Refining a minibinder against a plasmid stabilisation system protein

The starting design was a 71-residue minibinder with three helices, its first helix lying across a plasmid stabilisation system protein from Magnetospirillum gryphiswaldense. However plausible they look, the structures and binding effects described here were computed and not measured.

Target: MIVEFTELAQQDVRDVLRQTNDQFGSRQLRRYAALFDTAQALLGEDAERPGSLDRSDLLPGIRLFHLELAAGKTGAASHCLYYQVGTLSDETQGVIVLRVLHQRMEPTPHLAKALQQG

Starting design: NSESKLSKEDEDKLHQFFQKGEDLMYKYPGDIKKVLEAVKKEKKKLEKEIDDFDEVKDEVENFISNLEKLL

Predicted complex (target, then binder):
Amino acid sequence: MIVEFTELAQQDVRDVLRQTNDQFGSRQLRRYAALFDTAQALLGEDAERPGSLDRSDLLPGIRLFHLELAAGKTGAASHCLYYQVGTLSDETQGVIVLRVLHQRMEPTPHLAKALQQG
Amino acid sequence: NSESKLSKEDEDKLHQFFQKGEDLMYKYPGDIKKVLEAVKKEKKKLEKEIDDFDEVKDEVENFISNLEKLL
């Protein structure tokens, strides 16, 4: 499946990578950028892959992919991709990443904003 | 690009240290003194666990300096 990021999700990734580089330097930036690429590939292969979670308790149809799954090691990343399976801009079925949030952030207000804009 | 000479195990330990540091910043929002105390404790653990701490010392100290600027 094709994986698309909303405008808000794209901004989230840019913010995470900028903050990572500023706080920790280029070594951590390169690792984290590669994790996002891996996560996108993995979700494209299987949107319901083992370790991903159904978070319909937050909003109907919402799923969570913890970025540590792309790292292959618990604790090796701290961000969560919130996504759904739906109709893409080219009218095919795919994965839509709505937000990318730190694991300690409350997701509900950020997901609500994504739905208002999307 | 600085060339990394770290083993994969040491790189993983460094990345986990940075992830823990970021997690502490979110856990204690705005409490930079508490975050800094906890990060310095984690740095002491990293110094014992990582085989070549001198190779990453600048990156670790730069992160601590960035936290200190927020005080």

Near the start of that helix, binder E11 and D12 formed salt bridges with target R27 and R31. In the middle, binder H15, F18 and Q19 met a surface including target F24, Q28, Y32 and S78. Farther along, binder E22, D23 and Y26 reached the stretch from target H102 to M105. The third helix added E59 against target R27 and F63 against target F24. Each candidate was made from the incumbent, the best design up to that point, and compared with it.

Swapping in L6P and E11R left the binder with far weaker predicted binding, and it could not be placed reliably on the target. Binder L6 had only grazed target R27, whereas E11 had formed a salt bridge with it. Reversing that charge probably introduced repulsion, though the proline may also have disturbed the loop.

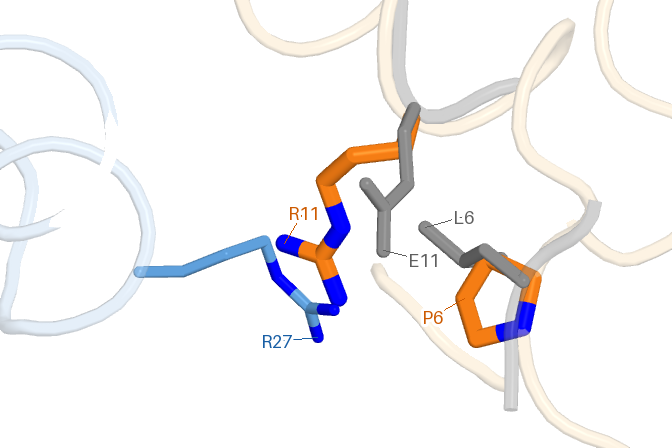
E11R and L6P near target R27, laid onto the earlier pose, with old side chains gray, new ones orange and target residues blue. These views use one predicted model apiece and draw its polar contacts as dashes; the text counts only contacts that most of the models share.

F18D and D23G, compared with the incumbent, produced much looser predicted binding, with no dependable pose. Binder F18 had rested against target F24 and Q28, while D23 had hydrogen-bonded to target Q103 and paired with R104. Aspartate is a poor substitute for an aromatic ring, and glycine has no side chain and tends to destabilize helices, so either replacement could have been responsible.

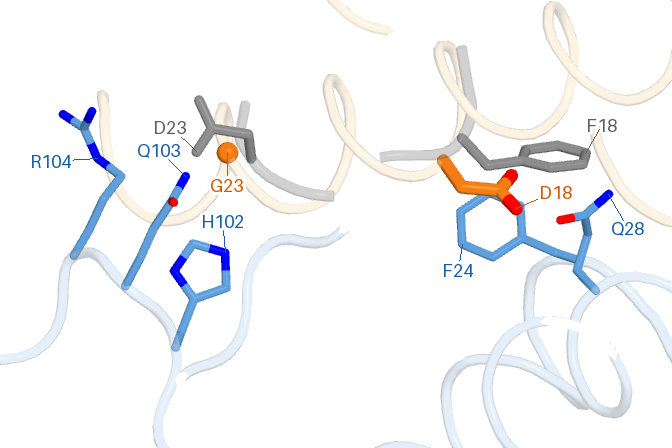
D23G and F18D with target F24, Q28, H102, Q103 and R104.

E55K with E59D appeared to impair predicted binding. Binder position 55 stayed at the fringe of target R27, and the shorter D59 kept the salt bridge to that arginine but no longer lay against it. Hydrogen bonds formed elsewhere, but binder D23 lost its bond to target Q103. Preserving a charge pair had not preserved the surrounding fit.

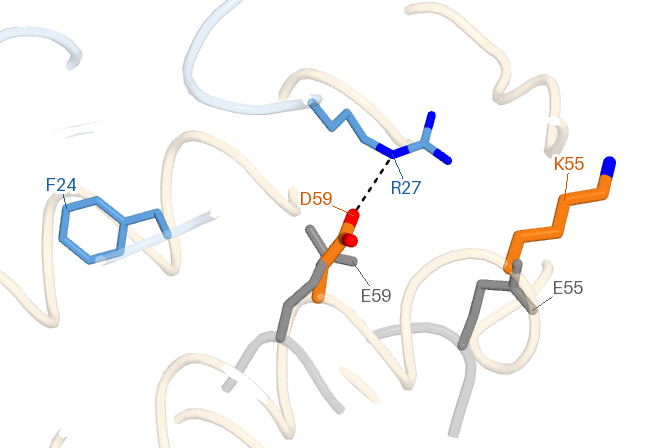
E59D and E55K with target F24 and R27.

With D23A and N66V swapped in, the design was predicted to be a far weaker binder, and its placement became uncertain. Alanine could not supply the polar links from binder D23 to target Q103 and R104, nor valine the hydrogen bond from binder N66 to the backbone of target D22. Suspicion fell on D23 again, without singling it out.

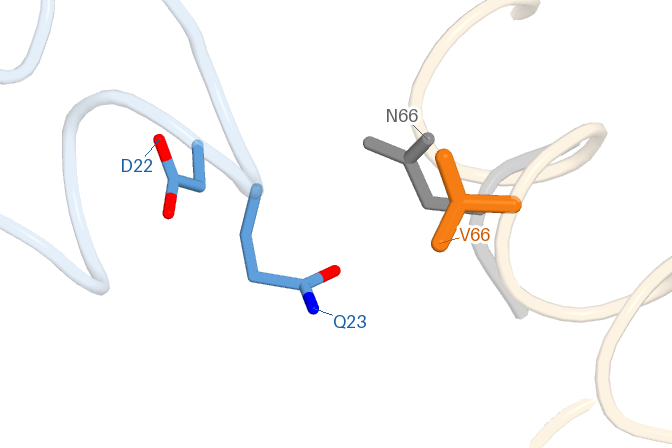
N66V, laid onto the earlier pose, near target D22 and Q23.

M25Q and F63Y produced tighter predicted binding than the incumbent. Binder M25 had hardly reached target Q23, but glutamine hydrogen-bonded to it, as two amides readily can. On the third helix, Y63 kept the aromatic contact with target F24 and also touched Q23. Both replacements were carried forward in the new incumbent.

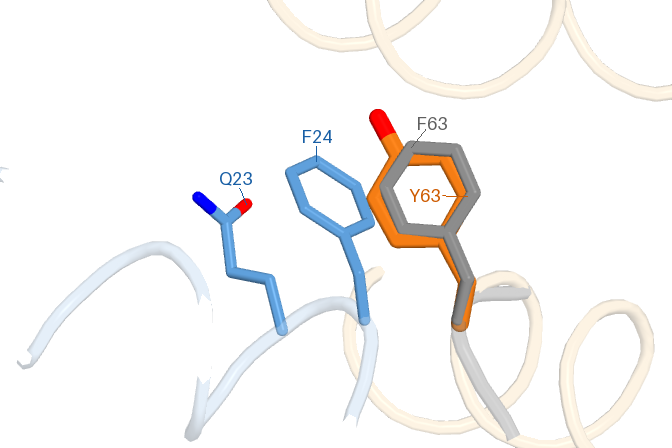
F63Y with target Q23 and F24.

Q19V with E22M appeared to improve predicted binding. Binder V19 gave up the glutamine's hydrogen bonds to target S78 and its contact with Y32, settling against target A76 and A77. Binder M22 kept the contact with target H102 and added target Q19 and F24. Nonpolar side chains plausibly suited these alanines and rings well enough to outweigh the lost bonds, including those from binder N66 to the target backbone. The pair joined the incumbent.

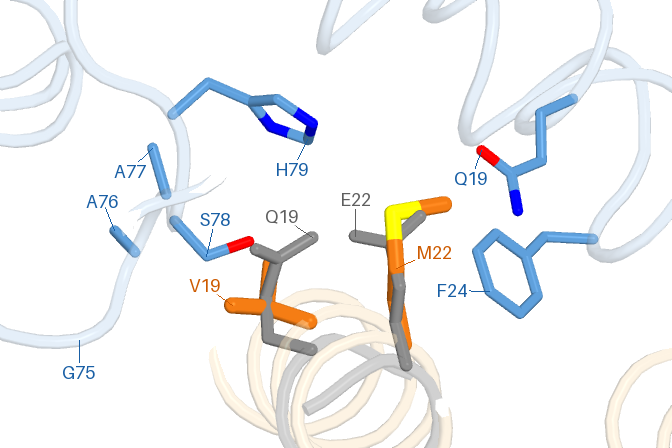
Q19V and E22M with target Q19, F24, A76, A77 and S78.

Swapping in L70M left predicted binding about level with the incumbent's. Neither side chain at this end of the third helix made lasting contact with the target, and leucine stayed.

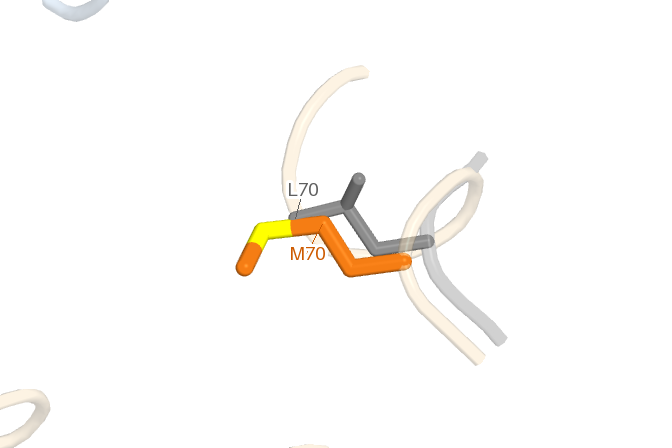
L70M, with no target residue close enough to draw.

H15E and M22S gave much looser predicted binding than the incumbent, and no trustworthy pose emerged. Binder H15 had hydrogen-bonded to target Q28 and the backbone of A76 while lying against R31 and Y32. Glutamate lacked its ring, and serine was probably too short to span target F24 and H102 as methionine had. The two effects could not be separated.

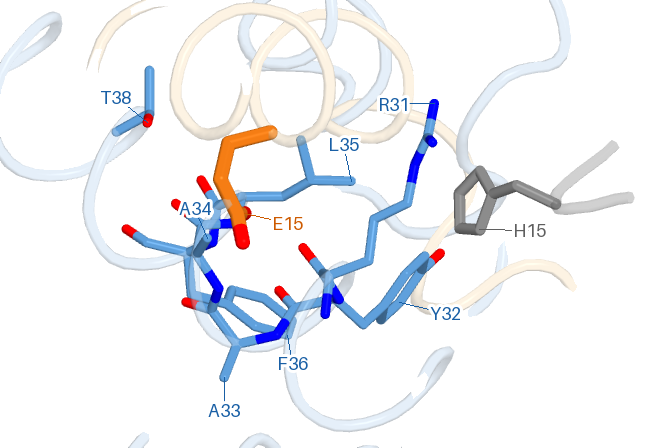
H15E, laid onto the earlier pose, near target R31, Y32 and L35.

E3L appeared to have essentially no effect on predicted binding. In the binder's N-terminal loop, E3 had a hydrogen bond to target S26 and a salt bridge with R30, whereas leucine leaned on target R27. Exposed polar contacts from a loop may have been worth little, or the new contact may have compensated. Glutamate was retained.

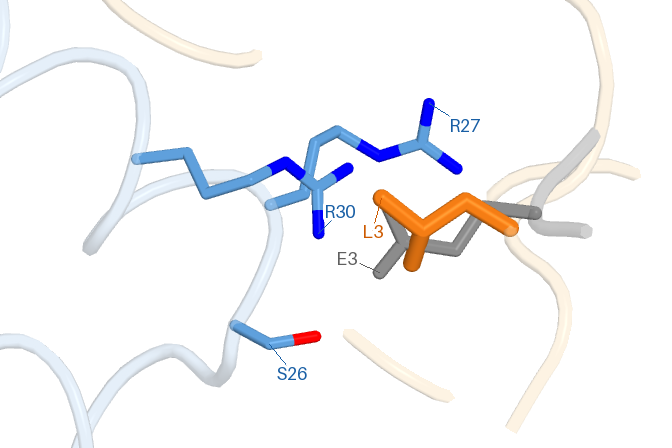
E3L with target S26, R27 and R30.

Swapping in Q16E and Q25L made for a far weaker binder in the prediction. Binder Q16 had only brushed the target loop from K73 to A76, and glutamate gained a salt bridge with K73. Binder L25, however, lost the hydrogen bond to target Q23 and only skimmed target Q19. That loss may have contributed, and the new salt bridge did not rescue the pair.

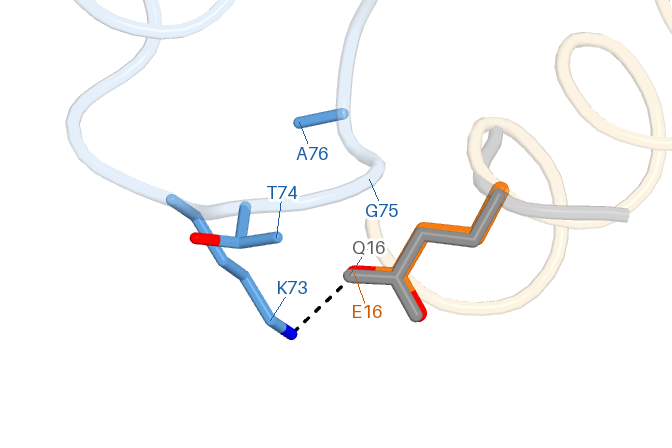
Q16E with target K73, T74, G75 and A76.

S4P produced roughly equivalent predicted binding. Binder S4 had hydrogen-bonded to target R27 through both backbone and side chain, while proline made no consistent contact. Those bonds seemed dispensable in this design, but the incumbent kept its serine.

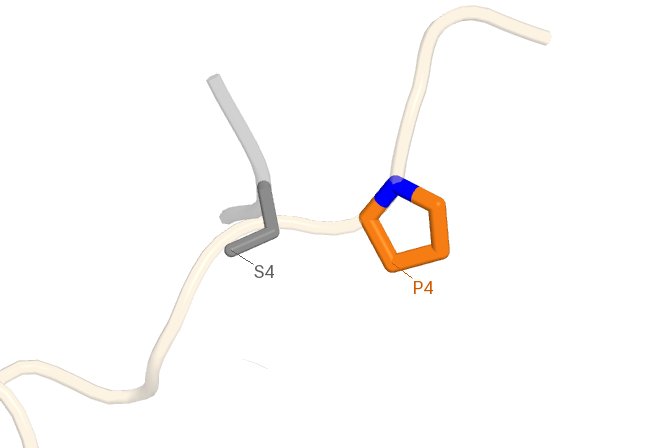
S4P, with the old binder laid onto the new pose and no target residue close enough to draw.

Q25M appeared to impair predicted binding. Restoring the original methionine removed the hydrogen bond to target Q23, and binder M22 also lost touch with target Q19. This lone replacement showed that glutamine mattered here, probably for its amide, which both methionine and leucine lacked.

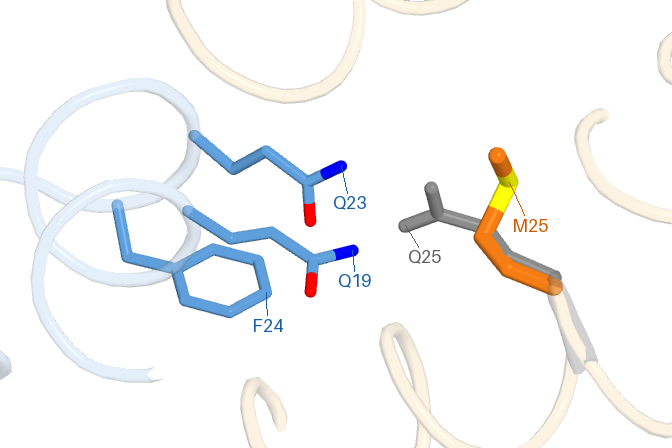
Q25M with target Q19, Q23 and F24.

Once F18M and D23K were swapped in, the binder was expected to bind far more weakly. Binder M18 still met target F24 and Q28. K23, however, abandoned target H102, Q103 and R104 for S78, and binder Q25 lost its bond to target Q23. Lysine would be unwelcome beside an arginine, making the charge reversal the likelier cause, although the missing aromatic ring could also have mattered.

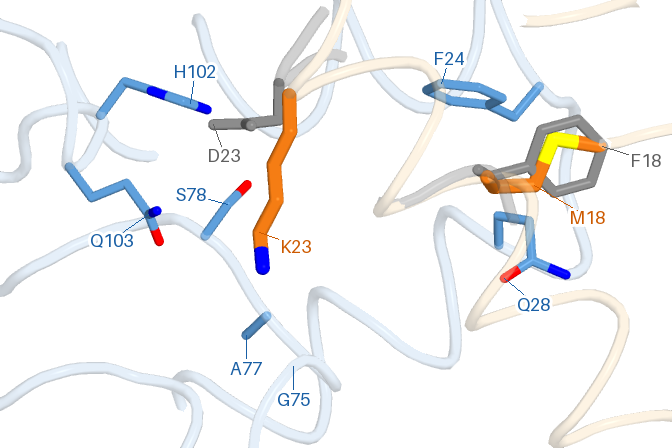
D23K and F18M with target F24, Q28, S78, H102 and Q103.

K43A produced tighter predicted binding than the incumbent and was carried forward. Neither side chain at this position on the second helix engaged the target, yet binder H15 now lay against target Q28, and binder Q16 against target K73. The effect was presumably indirect: alanine favors helices, and removing a positive charge might help against a basic surface.

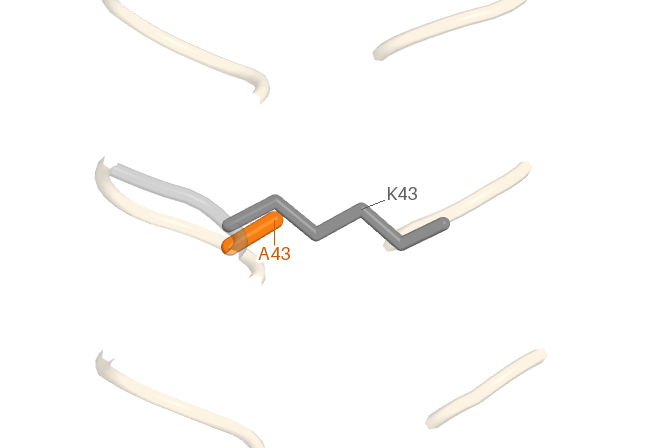
K43A, with no target residue close enough to draw.

S4P with K41A appeared to impair predicted binding severely. Binder P4 retained a backbone hydrogen bond to target R27, and position 41 stayed clear of the target. The contacts did not explain so large a drop. Proline alone had been tolerated in the earlier incumbent, which hinted at K41A or the combination, and removing a lysine was evidently no general recipe.

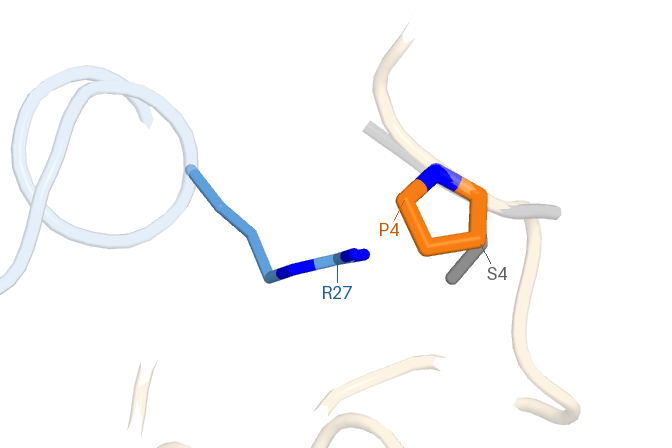
S4P with target R27.

Swapping in H15Y left a far weaker binder by prediction, and one that sat differently. Histidine had fitted among target Q28, R31, Y32 and A76, but tyrosine ended up against target L17, R18, N21 and L29, hydrogen-bonding to R18. The larger ring probably could not fit the original niche or reproduce its hydrogen bonds.

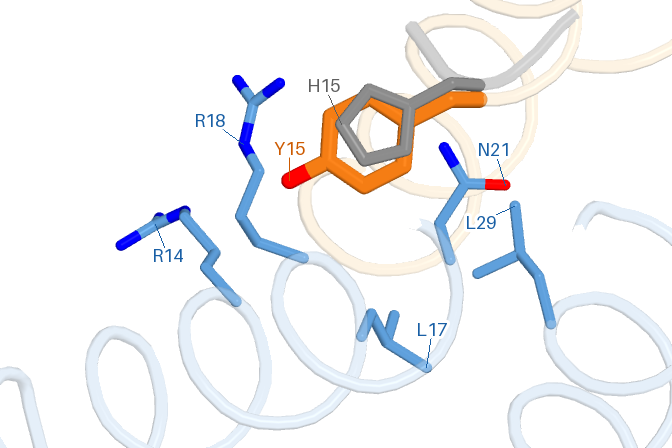
H15Y, with the old binder laid onto the new pose, near target L17, R18, N21 and L29.

Y26F and Y63E, set against the incumbent, produced much looser predicted binding. Binder F26 kept the tyrosine's contacts with target H102, R104 and M105, and E63 still touched target F24, but binder M22 drew away from target Q19 and H102. A carboxylate in place of a ring beside F24 was the more obvious mismatch, though the lost hydroxyl at position 26 was not tested alone.

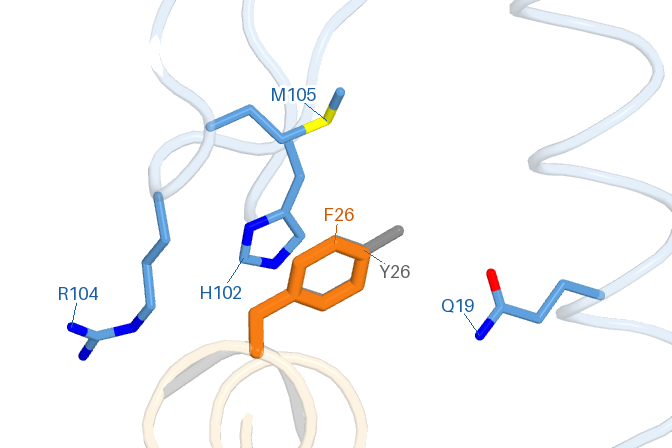
Y26F with target Q19, H102, R104 and M105.

S4P with K8D appeared to weaken predicted binding. Binder P4 again kept a backbone bond to target R27, and neither residue at position 8 made steady contact. Binder D12 gained a salt bridge with target K73, but binder H15 and Q16 lost their close fit with target Q28 and K73, respectively. A small shift of the helix may have cost more than the new charge pair offered.

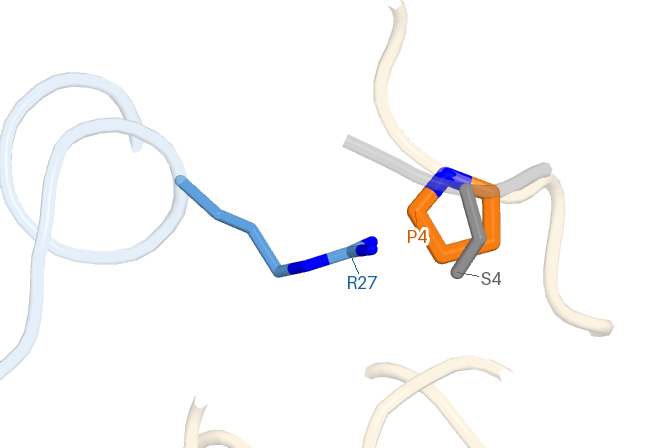
S4P beside target R27.

With Q16L swapped in, the binder was predicted to be weaker. Leucine kept the contact with target A76 but lost K73, and neighboring binder H15 no longer nestled against target Q28. Glutamine seemed the better match for this partly polar loop, so it remained.

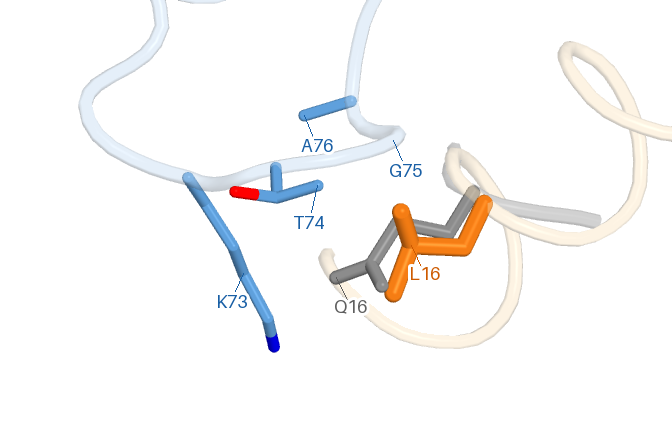
Q16L with target K73, T74, G75 and A76.

The best design overall was the incumbent carrying Q19V, E22M, M25Q, K43A and F63Y. It was predicted to bind far better than the start, with a confidently modelled interface.

Final design: NSESKLSKEDEDKLHQFFVKGMDLQYKYPGDIKKVLEAVKKEAKKLEKEIDDFDEVKDEVENYISNLEKLL

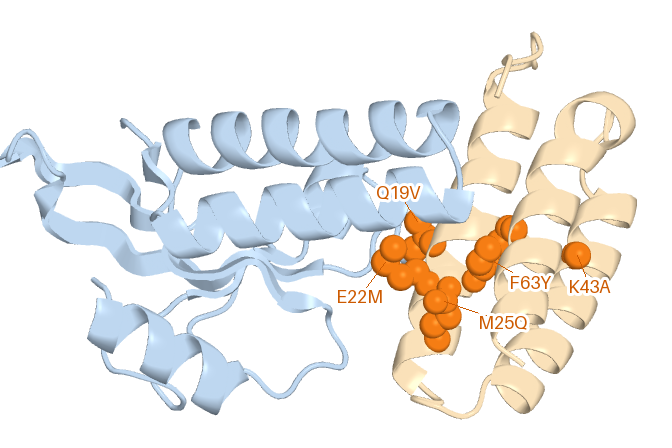
The final complex, with the target pale blue, the binder pale orange and side chains that differ from the start as orange spheres.

The predictions favored a nonpolar center surrounded by well-matched polar contacts. Binder F18, M22 and an aromatic residue at 63 covered target F24, while V19 met target A76 and A77, and Y26 lay along target H102, R104 and M105. Single replacements gave the clearest support to histidine at binder position 15, glutamine at 16 beside target K73, glutamine at 25 for target Q23, and alanine at 43, away from the interface.

The favored designs also answered the target's arginines with acids: binder E11 and E59 for R27, D12 for R31, and D23 for R104. Every candidate that replaced D23 fared far worse in the predictions, though each carried a second change. The results argued against positive charges at binder positions 11 and 23, acids in place of the rings beside target F24, tyrosine at 15, and hydrophobic replacements for the two glutamines. Binder positions 3, 4 and 70 each tolerated a lone replacement, and a new salt bridge was no guarantee of better predicted binding.